# Mutating a minibinder against a biotin ligase

The binder covered an exposed β-strand of its target, together with the neighbouring loops and part of a helix. That target was the biotin--[acetyl-CoA-carboxylase] ligase of a Flavobacteriaceae bacterium, possibly a single domain of the enzyme.

Target sequence: MNIIKLNAIGSTNSYLKQLAATTSLTDEVVVVATQQESGRGQQGAFWQSEAGKSLTCSLFKRFEGFSLEHQARLNFAVSLALLDVLETYGIPKISVKWPNDIMSRQQKLAGILIENTVQRGNLTATVVGVGLNVNEESFNALPQATSMLLASGQRYNLEEVLQKVATEIFKVFKEIPTIKTNELKKRYEARLFRKGVVSTFEVAGVKKNGQIIGVTESGMLQVAHDDDAIATYGLREIKLLF

Starting binder, 63 residues: MKKYETIIFEIEVNSSELEKVIKEFLEIEKLLDVDIILIISQWDDEDSKYDYKIRVEITREIK

Predicted complex (target, then binder):
């Protein structure tokens, strides 16, 4: 894999998408930034956190003949890959908060953003953005945020973490074609934050109790409510209150 | 020498409609003999009522 390092950029996903549009990218390219612009254009916006605190990167992968039927499988695979890496560091009680948040205990450790290119009925390329809190010591006004340091009590080398994350994600992309139809979904469901735990949700402004039971093959959330009815939700249709 | 034209636009869809919309563009591609590229991004704007943004690029040969 080829690694491109940037000191500051508005979004590593946007940079990599633009690079792919204007050049012939080889396969398995990684863009990493020491900070990501947080929505302002002046000198302070480019670097506000200390270098080496968090990992912000984007990964580019080309596919040949990857079927569209199960593009949710990319999210399942990337989420599982990130959990596997975090397990090697001994990060406690890790899970996936549907659809794309990585949790330690009840706090968010990482976020994933996947952007797919589709041509002729096939997925031909993906850009995977990963934001992982590595050595952050505190979070202003973010009580549900954590880091690898806060969760484990240990500091980590960002370059080593980047290499493990990128290597594992590219590995699972090569393995997806050989994995049985429902295996990724079942593995992802087994790692869902608060699966089978009675929880409160907000649906269309109304609070409802229920239990997360799984996801559809297309990646929508399945929740069993008080009447045992199973409802299926997209991202903007439901909010887990915890 | 072959010439091409490309139309680019964006649409917004929810999760329940995503696969249907993708299939509809595949049918358009076959019916009109055009090349369609879809770039599918999850919305990160908390004020959006849609789950996905799709950038649609439609290219055809000018005969």
């Amino acid at each position: 894999m080829n690694i491109i390092k940037l000191n500051a950029i508005g979004s590593t996903n946007s940079y990599l998408k633009q690079l792919a549009a204007t050049t012939s990218l080889t396969d398995e390219v990684v863009v990493v930034a020491t900070q990501q612009e947080s929505g302002r254009g002046q000198q302070g916006a480019f670097w506000q956190s200390e270098a080496g605190k968090s990992l912000t990167c984007s990964l580019f992968k080309r596919f040949e003949g990857f079927s569209l039927e199960h593009q949710a499988r990319l999210n399942f695979a990337v989420s599982l890959a990130l959990l596997d890496v975090l397990e090697t560091y001994g990060i406690p009680k890790i899970s996936v908060k549907w659809p794309n948040d990585i949790m330690s205990r009840q706090q968010k450790l990482a976020g994933i953003l996947i952007e797919n290119t589709v041509q002729r009925g096939n997925l031909t390329a993906t850009v995977v953005g990963v934001g992982l809190n590595v050595n952050e010591e505190s979070f202003n006004a973010l009580p549900q945020a954590t880091s690898m340091l806060l969760a484990s009590g240990q500091r980590y080398n960002l370059e080593e973490v980047l290499q493990k994350v990128a290597t594992e994600i590219f590995k699972v992309f090569k393995e997806i074609p050989t994995i049985k139809t429902n295996e990724l979904k079942k593995r992802y469901e087994a790692r869902l934050f608060r699966k089978g735990v009675v929880s409160t949700f907000e649906v269309a402004g109304v609070k409802k109790n229920g239990q997360i039971i799984g996801v559809t093959e297309s990646g929508m959330l399945q929740v069993a409510h008080d009447d045992d009815a199973i409802a299926t939700y997209g991202l903007r249709e439901i909010k887990l209150l915890f | 020498m072959k010439k091409y034209e490309t139309i680019i636009f964006e649409i917004e869809v929810n999760s329940s409609e995503l696969e249907k919309v993708i299939k509809e563009f595949l049918e358009i591609e076959k019916l009109l003999d055009v090349d369609i590229i879809l770039i599918i991004s999850q919305w990160d704007d908390e004020d959006s009522k849609y789950d996905y943004k799709i950038r649609v690029e439609i290219t055809r040969e000018i005969k």

All structures and outcomes here were computed predictions, not laboratory measurements.

In the starting model, the binder's second strand paired with the target's strand, binder L38 and I40 making backbone hydrogen bonds to target V118 and N116. On one side, binder D35 formed a salt bridge with target R120. On the other, a binder loop reached target R236. Each mutant was made from the best design so far, called the incumbent, and compared with it.

## I40H

Following I40H, the binder was predicted to bind far less tightly than the incumbent. The histidine, on the second strand, kept the backbone bond to target N116, rested against that residue and added a hydrogen bond to target Q71. Extra contacts were thus no guarantee of improvement. A polar ring may have been costly to bury where isoleucine, hydrophobic and well suited to strands, had sat.

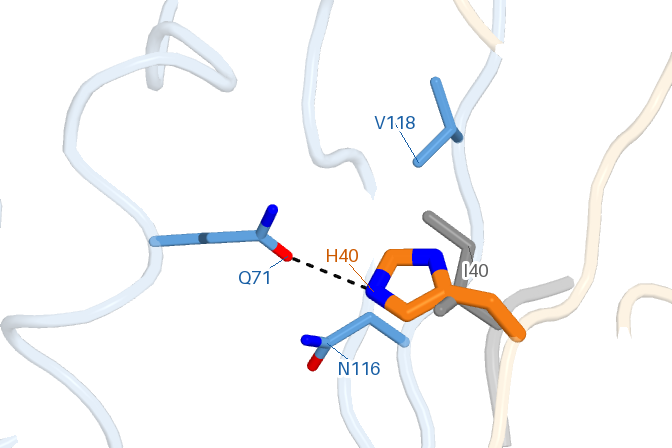
The I40H site with target Q71, N116 and V118, showing the old side chain in gray, the new one in orange and target residues in blue. Throughout, dashed lines are the polar contacts of just the one model drawn; the text follows the consensus of the predictions, so the two can differ.

## I22R

With I22R, predicted binding came out about equal to the incumbent's. In the first helix, isoleucine had only grazed target L68, Q71 and V118, and arginine was similarly loose beside L68, V118 and G121. Neither engaged the target firmly, which may explain the tolerance. The starting design remained the incumbent.

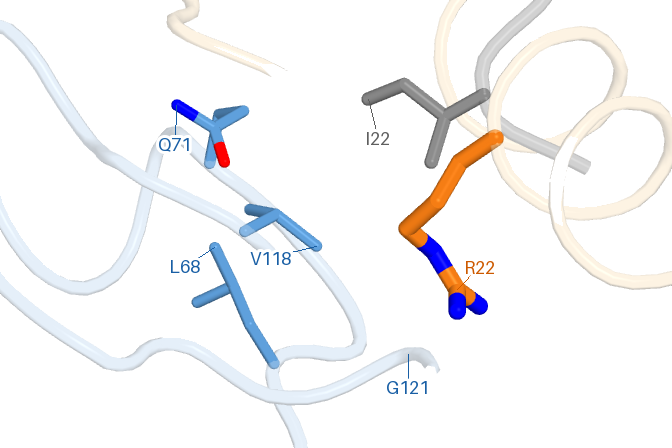
The I22R site with target L68, Q71, V118 and G121.

## N14F/D44Q

N14F/D44Q improved predicted binding, and this mutant became the incumbent. Both mutations lay in loops. Position 14 had no lasting target contact before or after, while Q44 brushed target G44 as well as R236, which the aspartate had already skimmed.

The clearer gains were in the first helix, where binder E19 now hydrogen-bonded to and leaned against target H70, and binder I22 settled against target Q71. This suggested an indirect change in seating, for which neither mutation alone could be credited.

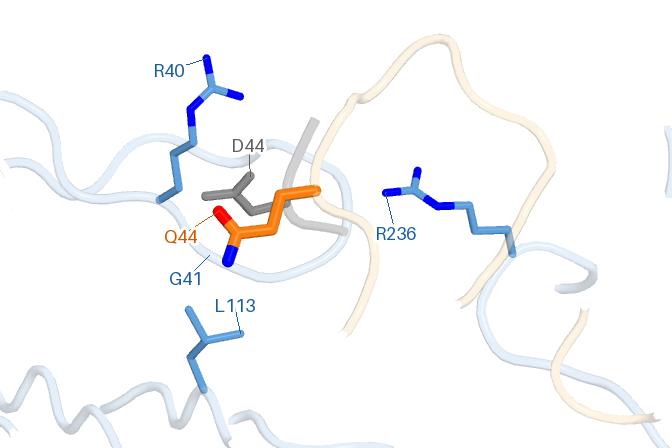
The D44Q site with target R40, G41, L113 and R236.

## L26P/L38T

Following L26P/L38T, the binder was expected to hold the target much less tightly. Binder L26, in the first helix, had lain against target R120 and G121, which proline scarcely reached. On the second strand, T38 retained the backbone bond to target V118.

Elsewhere, binder I22 met target L68, but the contacts of binder S16 with target M220 and binder L18 with target Q71 were lost, as was the E19 hydrogen bond to target H70. Proline commonly disrupts helices, although this pair could not show which mutation was responsible.

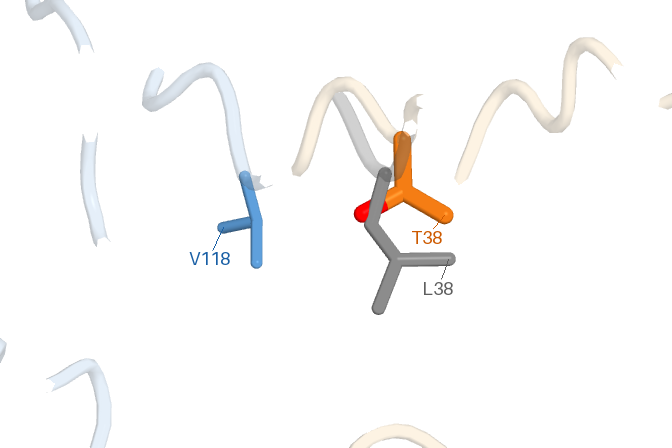
The L38T site with target V118.

## E19D/I37L

With E19D/I37L, computed binding came out weaker than the incumbent's. Aspartate, one methylene shorter than glutamate, lost the helix's hold on target H70. On the strand, L37 kept isoleucine's contact with target Q119 and added T117. Binder L38 and I22 gained contacts with target V118 and L68, respectively, but the helix slipped from target Q71 and lost the S16 contact with M220. Insufficient reach at position 19 was a plausible cause, though it was not tested separately.

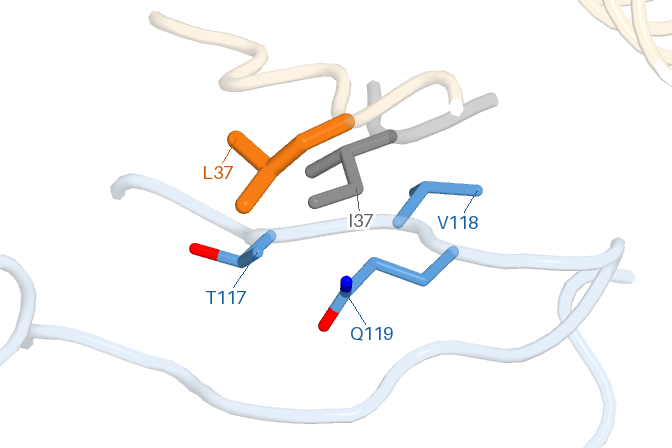
The I37L site with target T117, V118 and Q119.

## L38T

L38T alone made predicted binding deteriorate sharply. The backbone bond to target V118 survived, yet the helix changed as it had in L26P/L38T, gaining target L68 while losing the same contacts with M220, Q71 and H70. Proline was therefore unnecessary for a large loss. Leucine probably helped position the binder's helix against its strand, a job the smaller, more polar threonine would do poorly.

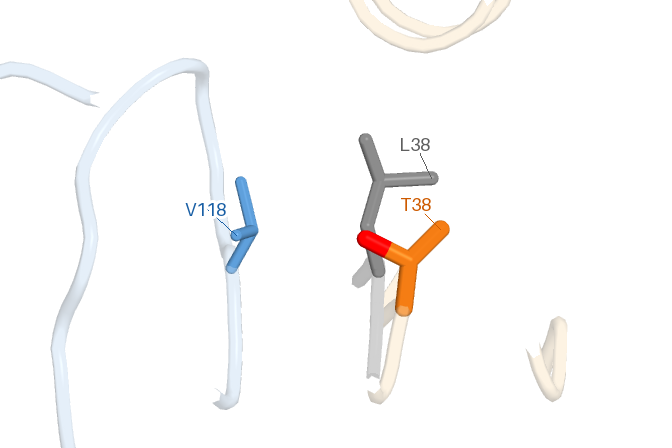
The single L38T mutation beside target V118.

## E46Y

Following E46Y, the binder was predicted to bind about as tightly as the incumbent. This loop glutamate had skirted target Q43, G44 and R236, whereas tyrosine skirted only R236. Binder S15 gained contact with target G234, and binder S41 lost its hydrogen bond to target E115. The charge at this peripheral position appeared dispensable, and the mutation was not carried forward.

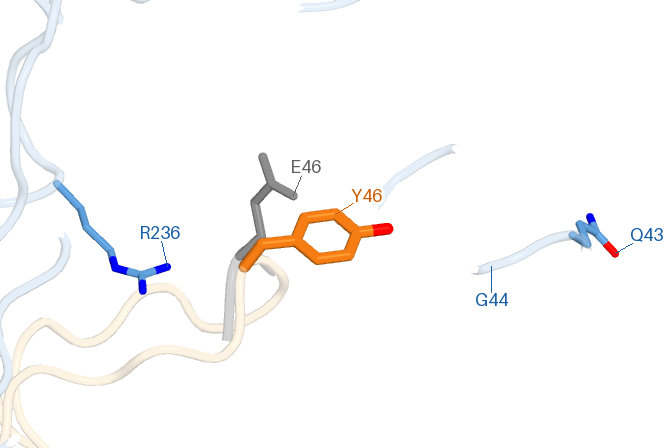
The E46Y site with target Q43, G44 and R236.

## D51E

With D51E, modelled binding came out far weaker. Binder D51, on the third strand, had nestled against target L235 and hydrogen-bonded to the backbone of R236. Glutamate bonded to the backbone of both and touched G234 and R236, but it also brought its negative charge close to target E237. Repulsion may have outweighed the added contacts. The distant bond between binder E19 and target H70 disappeared too.

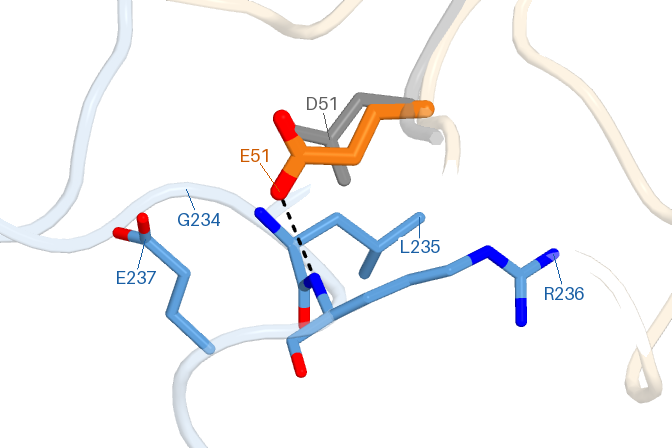
The D51E site with target G234, L235, R236 and E237.

## Q42E

Q42E caused a steep decline in predicted binding. Binder Q42, on the second strand, had sat loosely among target Q42, P99, N100, I114 and L235. Glutamate hydrogen-bonded to the target's Q42 and pressed against it and L235, while the binder's helix lost contacts with target M220, Q71 and H70. The two side chains are nearly the same size, so the likely costs were a partly buried charge and the loss of a hydrogen-bond donor.

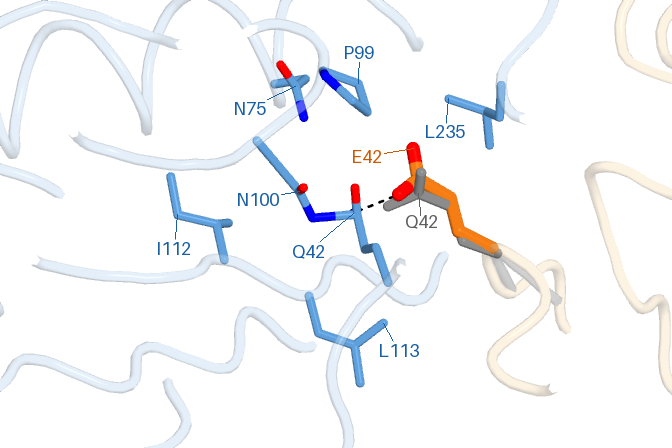
The binder's Q42E site with target Q42, N75, P99, N100, I112, L113 and L235.

## D45E

Following D45E, the binder was expected to bind less tightly. Either loop residue made a backbone hydrogen bond to target R236, and the only contact lost was between binder I40 and target Q71. The local contacts did not explain the decline.

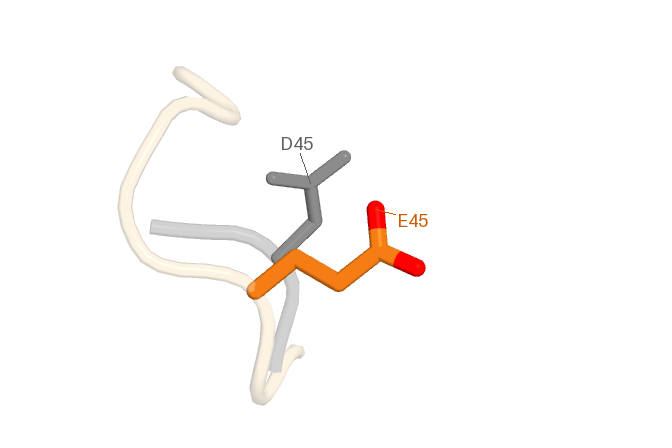
The D45E site, with no target residue close enough to be drawn.

## Q44M/E46Q

With Q44M/E46Q, predicted binding came out below the incumbent's. In this loop, methionine kept a faint contact with target R236 but not G44, and Q46 had no persistent contact at all. The lost contacts had been marginal, so they offered little explanation and implicated neither mutation individually.

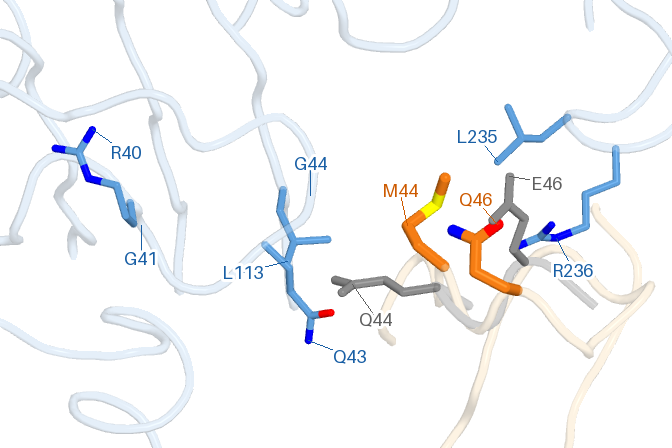
The Q44M/E46Q sites with target R40, G41, Q43, G44, L113, L235 and R236.

## D45W/Y50Q

D45W/Y50Q weakened predicted binding greatly. Both original loop residues had made backbone hydrogen bonds to target R236, and both replacements were left at its fringe. The helix also lost its contact with target H70 and that of binder L18 with Q71. Since side chains influence backbone shape, the pair may have distorted the loop that held R236.

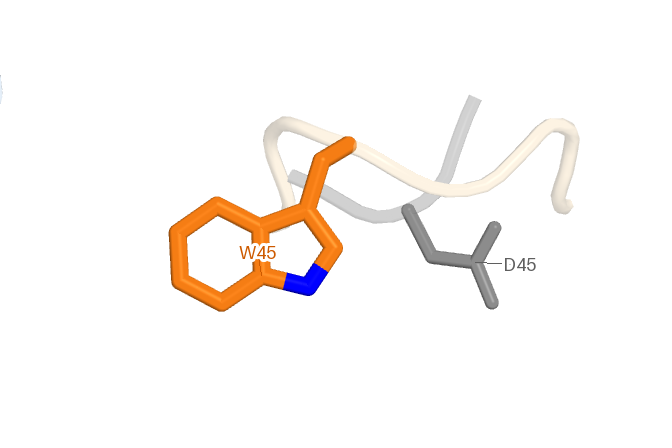
The D45W site, with the old binder laid onto the new pose and no target residue close enough to be drawn.

## W43N

Following W43N, the binder was predicted to bind more tightly, and this mutant became the incumbent. Binder W43 had made a backbone hydrogen bond to target R236 in the starting design but had no stable contact in the N14F/D44Q background. Asparagine restored that bond, perhaps because it readily adopts turn conformations. Nearby, binder I39 came to rest against target E115, while binder S41 gave up its hydrogen bond to that residue.

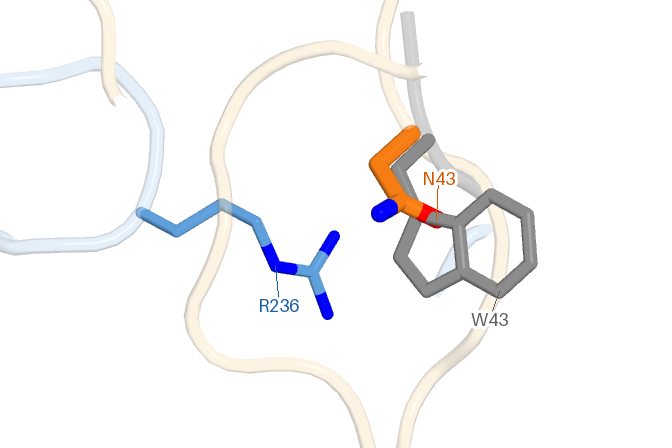
The W43N site with target R236.

## L18A

With L18A, computed binding came out weaker than the new incumbent's. Leucine in the first helix had lain against target Q71, which alanine could not reach. The contacts of binder I22 with Q71, S16 with M220 and I39 with E115 also vanished, suggesting that leucine's bulk helped seat the whole helix.

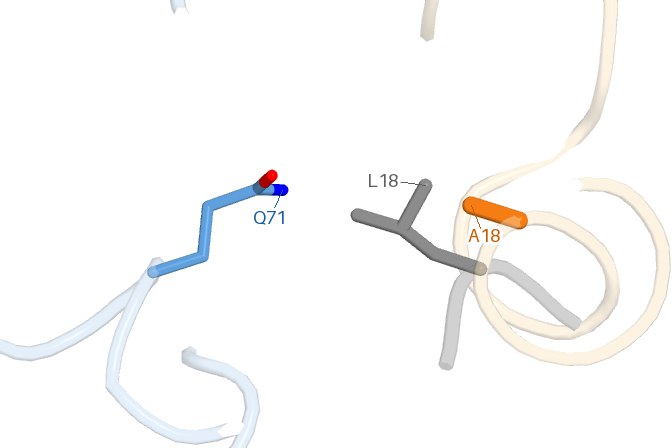
The L18A site with target Q71.

## L38F/Q42M

L38F/Q42M lowered predicted binding by a large margin. On the second strand, F38 kept the backbone bond to target V118 and added side-chain contact. In this incumbent, binder Q42 had hydrogen-bonded to target N100 and rested on L235, whereas methionine lay against P99 instead. The helix again gained target L68 and lost contacts with Q71 and M220. Either an oversized ring at position 38 or the missing amide at position 42 could have been responsible.

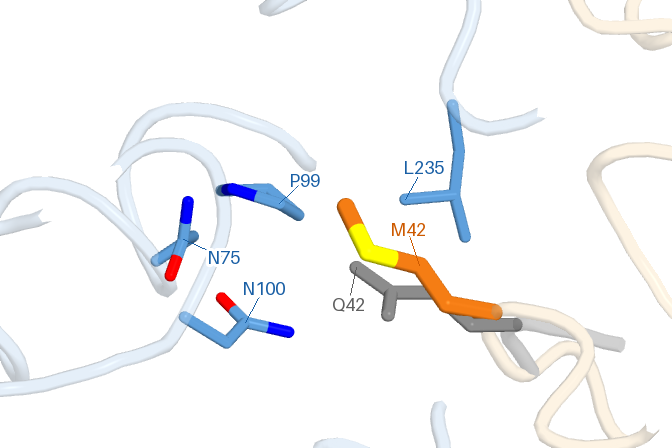
The Q42M site with target N75, P99, N100 and L235.

## What the target wanted from a binder

The best design carried N14F/W43N/D44Q. It was predicted to bind far better than the starting design, and its interface was modelled with confidence.

Final binder: MKKYETIIFEIEVFSSELEKVIKEFLEIEKLLDVDIILIISQNQDEDSKYDYKIRVEITREIK

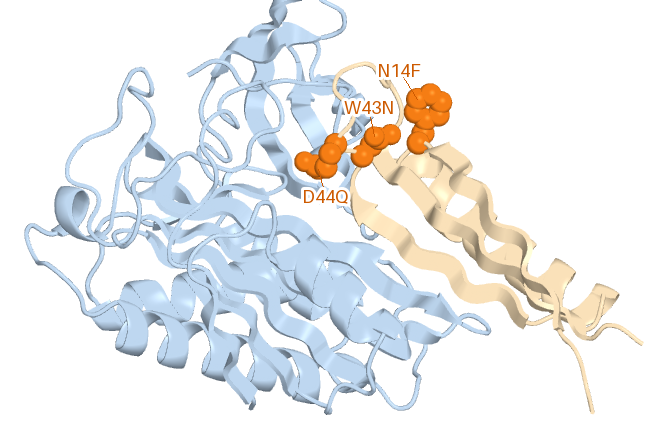
The final complex, with the target in pale blue, the binder in pale orange and side chains that differ from the start as orange spheres.

The predictions favored a strand paired with target N116 and V118, carrying aliphatic side chains at binder L38 and I40 and a neutral amide at Q42, beside target N100. In the helix, they favored leucine's bulk at position 18 against target Q71 and, less certainly, glutamate's reach at position 19 toward target H70. The salt bridge from binder D35 to target R120 persisted but was never tested.

Around target R236, the preferred arrangement used backbone hydrogen bonds from a loop containing binder N43 and D45, supported by the short aspartate at position 51. Binder positions 22 and 46 each tolerated a very different residue. The changes to avoid, according to the predictions, were polar replacements at positions 38 and 40, a negative charge at 42, and a longer acid at 45 or 51. Several of these added contacts with the target and still weakened predicted binding.